# Reading substitutions in a nanobody against a bacterial ACT domain-containing protein

The target is a bacterial ACT domain-containing protein: MLLTSSYNMYFYVFFKNNTTGMFSRILNQIERFGFKVKSIEDISAFADKDYVEIYIHVVEDIGIAKKVENKIKKIIDVIDCQFILKIK

The starting nanobody, numbered sequentially rather than by an antibody scheme: QVQLQESGGGLVQAGGSLRVSCAASGRTDSIFLMAWFRQAPGKEREFLAAMNSDGDTHYGDSVRGRFTISRDYAKNSVDLQLDGLRPEDTAVYYCAALGLEEYGGTVFVKAYWGQGTQVTVSS

Folding the sequences together gives this model.
């Protein structure tokens, strides 16, 4: 898509790492709604043992990023999720 | 760059209240999350509350219902109201922010930290 060639697109997710499979649950929501994951980074910017921050690079915005963001926010132990659009 | 400055800490009796504030300056347009943490001596840092750029708020389990995060537009600050304080709330309270940085065409998330403000709760 022409817009995707002009932007880098990411999901940021901040979550409490209490439950086995949190990473898989988050990724499942992103992929099941049609986003293709390019890369994933554990950024651990707050350096807290109980909380994890990941930054998931996706290939294109398929027009439903806000819906997926909201669904991820409703997962138990997810603190925040934001779709981020950055001009190349 | 982003600079964060906390204020409002101090000494308070158990059951009392304090308001701590975090003023952000510099390249604040790239910030997408502001958060409060605390650390007591000999303990691990603890998440308290966060506010994202949409104004959504989130709370750690131990402080839910007692602490309230809010934005003060007049002061350009993100504040944490500390109510029902107990001696175990004694800690250094830290403000943190996540912002987007760009280097060589790649976007990175960077954390910024304030220097902390001491809250001491006497029994």
């Amino acid at each position: 898509m022409l817009l995707t060639s002009s932007y880098n697109m990411y999901f940021y997710v901040f979550f409490k790492n209490n439950t086995t499979g949190m990473f898989s649950r988050i990724l499942n929501q992103i992929e099941r709604f049609g986003f293709k994951v390019k890369s994933i980074e554990d950024i651990s910017a707050f350096a807290d043992k109980d909380y994890v921050e990941i930054y998931i690079h996706v290939v294109e915005d398929i027009g439903i990023a806000k819906k997926v963001e909201n669904k991820i926010k409703k997962i138990i132990d997810v603190i925040d999720c934001q779709f981020i659009l950055k001009i190349k | 760059q982003v600079q964060l400055q906390e204020s409002g800490g101090g000494l308070v009796q158990a059951g009392g209240s304090l308001r701590v504030s975090c003023a952000a300056s510099g390249r604040t347009d790239s910030i997408f999350l502001m958060a409060w943490f605390r650390q007591a001596p000999g303990k691990e840092r603890e998440f308290l509350a966060a506010m994202n750029s949409d104004g959504d708020t989130h709370y750690g389990d131990s402080v839910r219902g007692r602490f309230t995060i809010s934005r003060d537009y007049a002061k350009n600050s993100v504040d944490l109201q500390l109510d029902g304080l107990r001696p175990e709330d004694t800690a250094v309270y830290y403000c943190a922010a996540l912002g987007l940085e760009e280097y060589g065409g790649t976007v990175f998330v960077k954390a910024y930290w304030g220097q902390g403000t001491q809250v001491t709760v006497s029994s």

All structures and binding effects described here are computed, not measured.

## H58I + V107E

What happens when CDR2 and CDR3 of the starting design, our first baseline, change together?

Result: The mutant is a poorer predicted binder. In the baseline, the binder's His58 hydrogen-bonds to the backbone of target Ile79, which isoleucine's side chain cannot do, and Val107 rests against target Tyr10 and Lys86. The mutant has no reliable pose, and either substitution could be responsible.

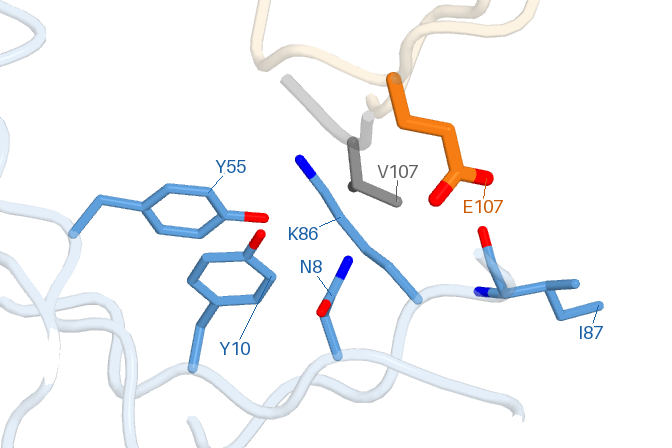
V107E near target Tyr10 and Lys86, with the old side chain gray, the new one orange and target residues blue. Throughout, dashed lines are the polar contacts of just the one model drawn; a bond that most other predictions lack is treated as absent in the text.

## N52E + S53T

Can two neighbors in CDR2 take different polar side chains?

Result: This pair is predicted to bind worse. The baseline's Asn52 and Ser53 hydrogen-bond to target Asp80 and Gln82, respectively. Glutamate might repel Asp80, but the mutant's pose is uncertain and threonine's share is unknown.

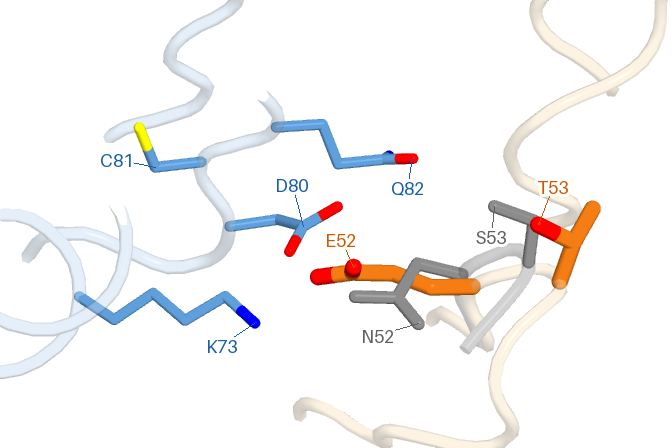
N52E + S53T laid onto the baseline pose, near target Asp80 and Gln82.

## R27Q

Does removing a positive charge from CDR1 matter?

Result: Predicted binding is about the same. Neither arginine nor glutamine keeps a steady hold on the target, and the baseline stays.

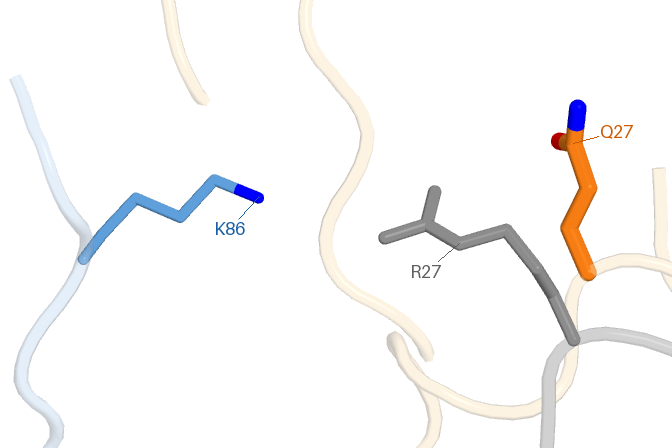
R27Q with target Lys86.

## L98K + F108Y

What do an added charge and an added hydroxyl do in CDR3?

Result: The mutant is a far better predicted binder and becomes the baseline. The binder's Leu98 lay against target Tyr12 and Phe46; Lys98 keeps Phe46 and forms a salt bridge with target Glu53. Lysine plausibly suits this spot because its hydrocarbon stem can cover a ring while its tip reaches an acid. Binder Tyr108 only grazes target Tyr10, where phenylalanine had no steady contact.

The pose also shifts. Binder Leu33 gains target Phe14, and binder Asp54 pairs with target Lys73, while binder Phe32 leaves target Ile84 and binder Glu44 loses its salt bridge to target Lys49. Neither substitution can take sole credit.

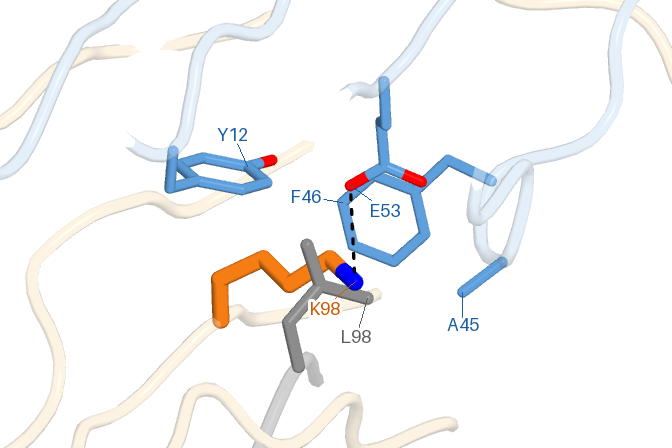
L98K among target Tyr12, Ala45, Phe46 and Glu53.

## V109I

Is there room for one more carbon in CDR3?

Result: The model finds this mutant more likely to bind, and it is carried forward. In the shifted pose, binder Val109 touches target Tyr12, Tyr55 and Ile84; isoleucine keeps Tyr12 and Ile84. It may fit that hydrophobic surface more snugly, though the contacts alone do not explain the gain.

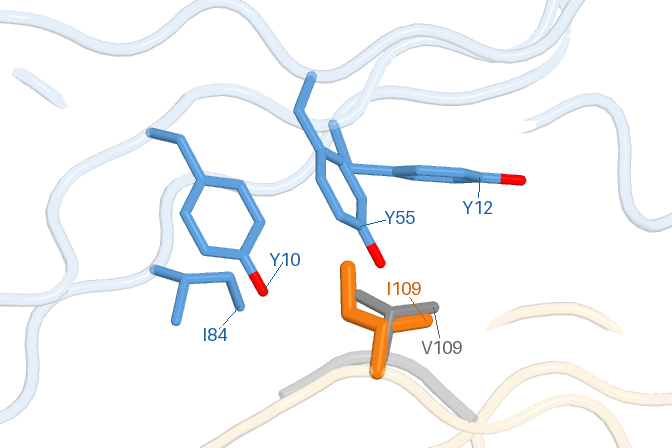
V109I among target Tyr10, Tyr12, Tyr55 and Ile84.

## N52R

How does a long, positive side chain fare in CDR2?

Result: By the score it is level with the baseline, which stays. Like asparagine, the binder's Arg52 touches target Asp80 and hydrogen-bonds to the Ile79 backbone. It also lies against the like-charged target Lys73, whose salt bridge to binder Asp54 disappears, perhaps cancelling any benefit.

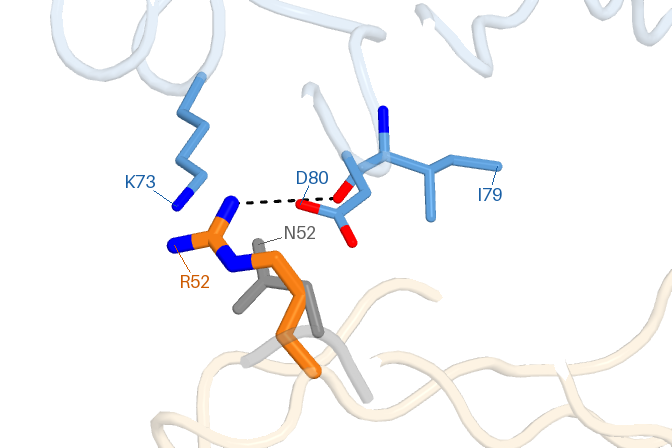
N52R with target Lys73, Ile79 and Asp80.

## E102L

What if a CDR3 acid becomes hydrophobic?

Result: Predicted binding hardly moves. Neither side chain steadily touches the target, and although binder Ile109 picks up target Tyr10, the substitution is not kept.

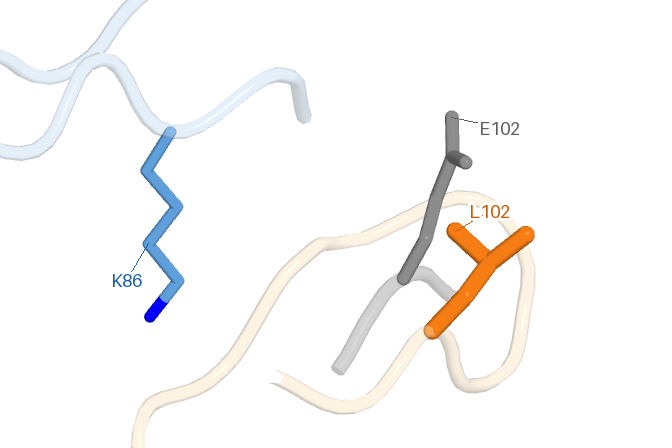
E102L with target Lys86.

## A96S + G105P

How does CDR3 respond to a serine and a proline?

Result: The pair is expected to hurt. Binder Ala96 sits against target Phe46, a contact the more polar serine loses. Binder Gly105 only brushed target Ile87, whereas proline meets target Tyr7. Lost packing or a stiffened loop could be the cause.

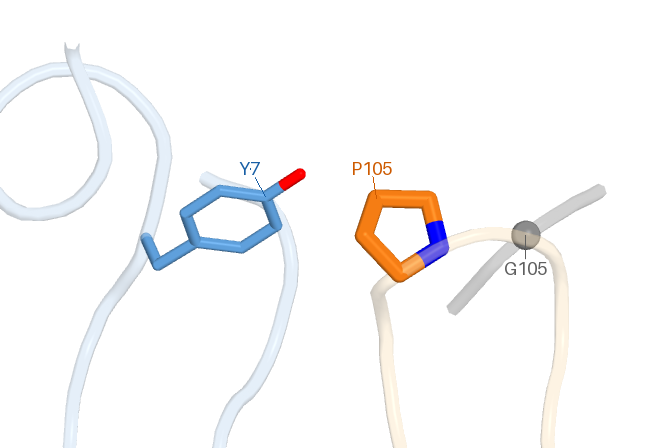
G105P near target Tyr7, with the old binder laid onto the new pose.

## F32E + E102P

What follows from an acid in CDR1 and a proline in CDR3?

Result: This mutant is predicted to bind far worse. Binder Phe32 lies against target Tyr12 and Gln82; glutamate hydrogen-bonds to Gln82 but gives up Tyr12. Binder Phe47 also loses target Phe14. Lost aromatic packing is a likely cause, though Pro102, itself without steady contact, could distort CDR3.

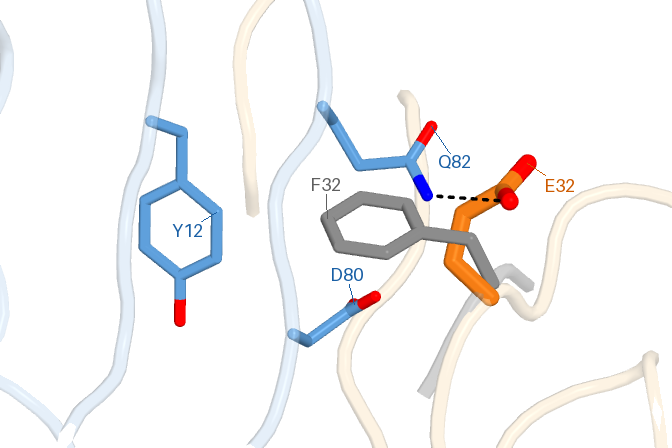
F32E with target Tyr12, Asp80 and Gln82.

## L33D + A111Y

How does an acid in CDR1 combine with a new ring in CDR3?

Result: The combination is inferior by the score. Binder Leu33 covers target Phe14 and Phe46, while aspartate loses both and sits by the like-charged target Asp80. Binder Ala111 hardly reached Phe46; tyrosine lies against target Ala45 and Phe46 and hydrogen-bonds to Glu53. The cost of Asp33 may mask a useful Tyr111, but neither is tested alone.

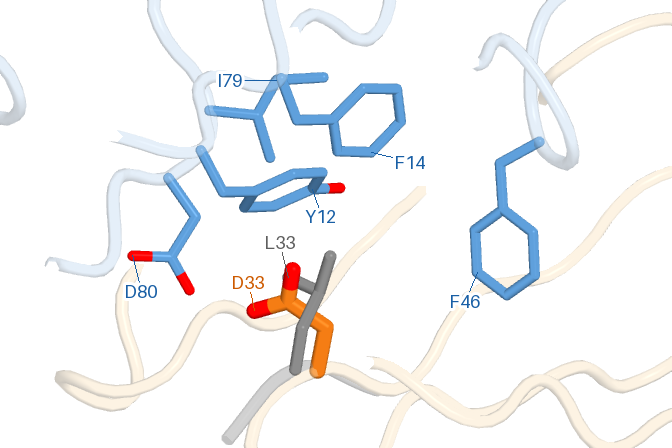
L33D near target Phe14, Phe46 and Asp80.

## E102R

Does reversing a CDR3 charge make a difference?

Result: It is expected neither to help nor to hurt, and is not kept. Arginine, like glutamate and leucine here, finds no steady partner on the target.

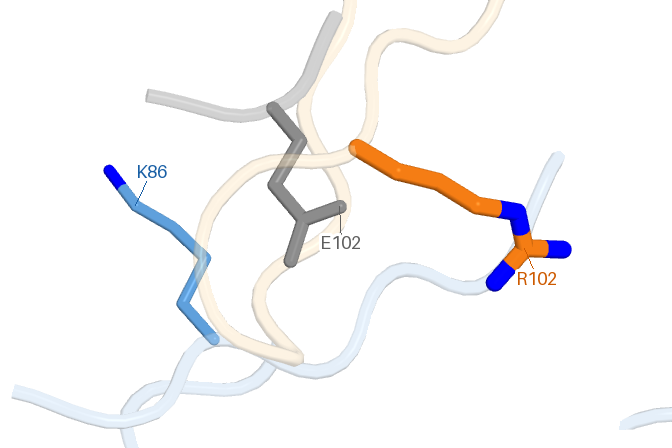
E102R with target Lys86.

## L33K

Can lysine stand in for leucine in CDR1?

Result: By the model, the mutant is far less likely to bind, and it has no dependable pose. As a lone substitution, it shows that binder position 33 matters. A charge is probably unwelcome where leucine meets target Phe14 and Phe46.

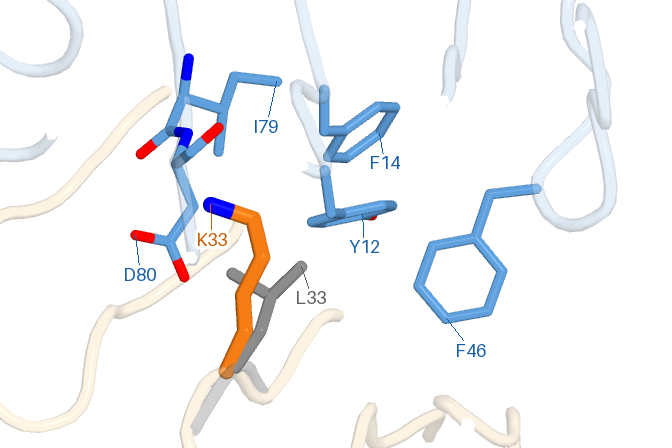
L33K laid onto the baseline pose, near target Phe14, Phe46 and Asp80.

## F32T + Y59N

What happens when CDR1 and CDR2 each give up a ring?

Result: The mutant is a poorer predicted binder. Binder Thr32 keeps target Gln82 but, unlike phenylalanine, misses Tyr12. At binder position 59, tyrosine and asparagine both merely skim target Tyr51, so suspicion falls mainly on position 32.

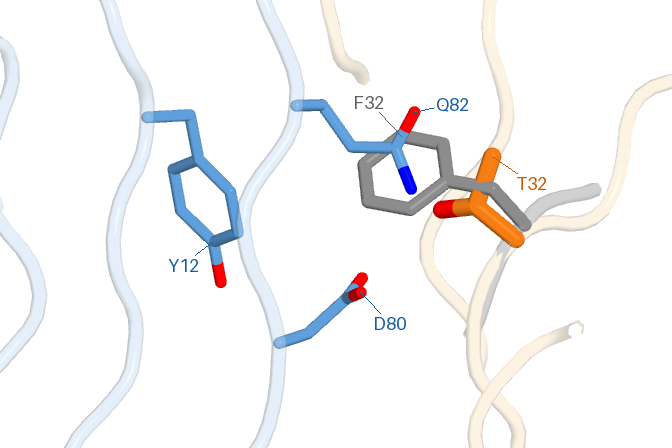
F32T with target Tyr12, Asp80 and Gln82.

## L33N + G105D

How do an amide in CDR1 and an acid in CDR3 fare?

Result: Together they are predicted to bind far worse. Binder Asn33 trades leucine's packing on target Phe14 and Phe46 for a hydrogen bond to Asp80. Binder Asp105 just brushes target Asn8, as glycine did Ile87. Its share is unknown, but every polar replacement of Leu33 accompanies a decline, suggesting a need for hydrophobic packing.

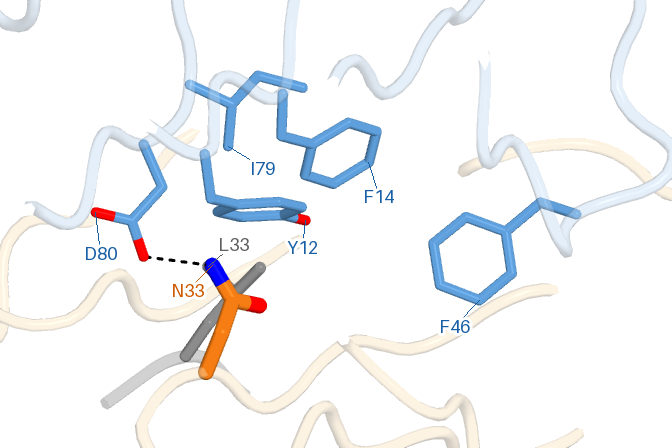
L33N near target Phe14, Phe46 and Asp80.

## T106S

Does dropping a methyl group in CDR3 matter?

Result: The mutant is superior by the score and becomes the baseline. Binder Thr106 scarcely touched target Lys86; serine settles against it and hydrogen-bonds to the backbone of target Ile87. Next door, binder Val107 gains a backbone-to-backbone hydrogen bond with target Leu85. The smaller side chain may let the loop lie closer to this strand.

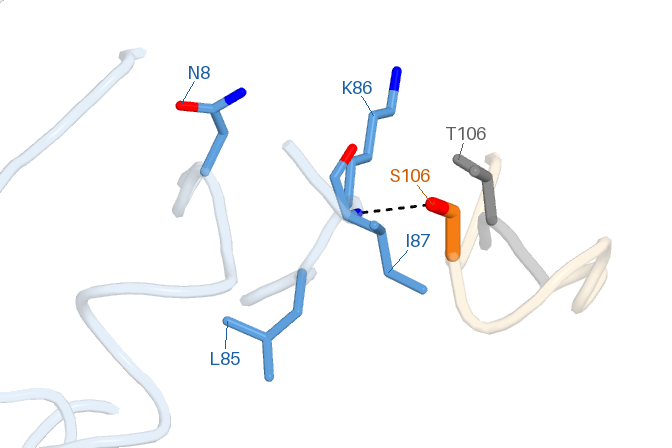
T106S with target Asn8, Leu85, Lys86 and Ile87.

## V107T

What if a CDR3 methyl group becomes a hydroxyl?

Result: Predicted binding is essentially unchanged, so valine stays. Binder Thr107 keeps both the packing on target Ile84 and the backbone bond to Leu85, presumably because it shares valine's branched shape.

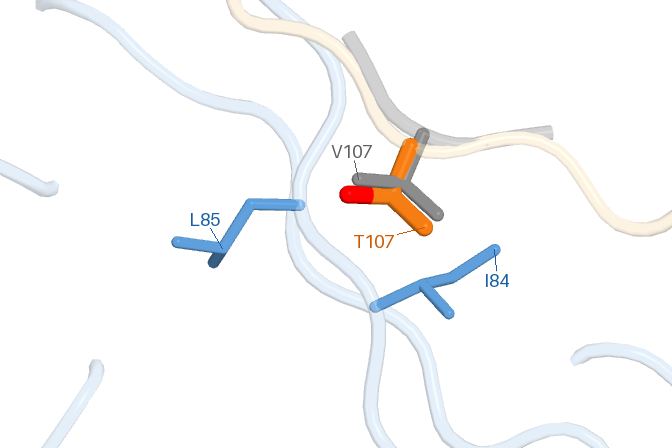
V107T with target Ile84 and Leu85.

## F32L

Can an aliphatic side chain replace a CDR1 ring?

Result: The substitution is expected to hurt. Binder Phe32 now spans target Tyr12, Asp80 and Gln82; leucine keeps Tyr12 and Gln82 but loses Asp80, which binder Leu33 picks up. Taken with the glutamate and threonine mutants, this suggests that the broad ring fills the site best.

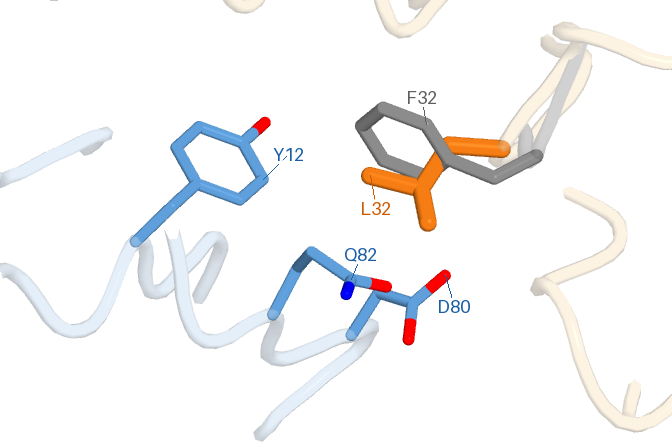
F32L with target Tyr12, Asp80 and Gln82.

## D56G

What does removing an acidic CDR2 side chain do?

Result: The mutant is about as likely to bind, by the model, and is not kept. Binder Asp56 paired with target Lys73 at the start, but by now has no steady contact, nor does glycine. A new hydrogen bond from binder His58 to the backbone of target Val78 brings no clear gain.

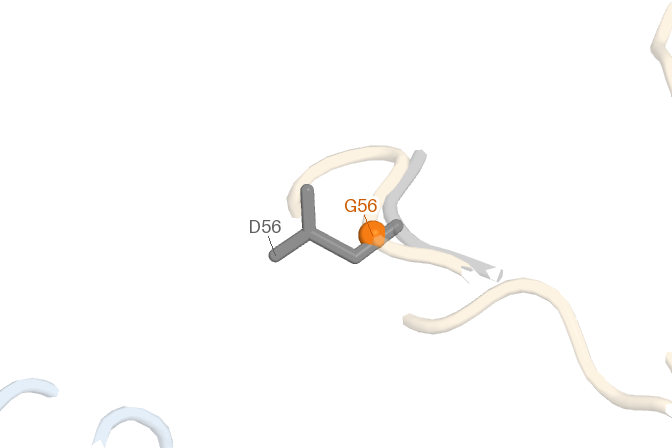
D56G, with no target residue close enough to be drawn.

## What the target wants from a binder

The best design carries L98K + F108Y + V109I + T106S, has a confidently modelled interface and is predicted to bind far better than the start: QVQLQESGGGLVQAGGSLRVSCAASGRTDSIFLMAWFRQAPGKEREFLAAMNSDGDTHYGDSVRGRFTISRDYAKNSVDLQLDGLRPEDTAVYYCAAKGLEEYGGSVYIKAYWGQGTQVTVSS

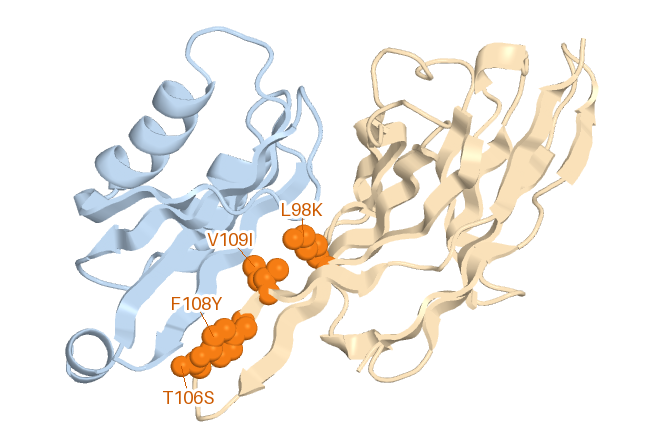
The final complex, with the target pale blue, the binder pale orange and side chains that differ from the start as orange spheres.

The predictions favor covering the target's aromatic and hydrophobic surface. Binder Phe37, Ala96, Lys98 and Trp113 gather on target Phe46. Binder Leu33 and Phe47 cover target Phe14, while binder Phe32 and Ile109 meet target Tyr12, with Ile109 also on Ile84. Keep a ring at position 32, leucine at 33 and isoleucine at 109.

Polar groups are favored where they have a partner. The binder's Lys98 pairs with target Glu53, its Asp54 with target Lys73, and its Asn52 and Ser53 hydrogen-bond to the target's Ile79–Asp80 stretch. A small serine at binder position 106, followed by valine or threonine, suits the backbone of target Leu85 to Ile87.

Avoid polar or charged side chains at binder positions 32 and 33, even when they offer a hydrogen bond, and be wary of acids beside target Asp80. Lone substitutions at binder positions 27, 56 and 102, which lack steady contacts, bring no predicted gain.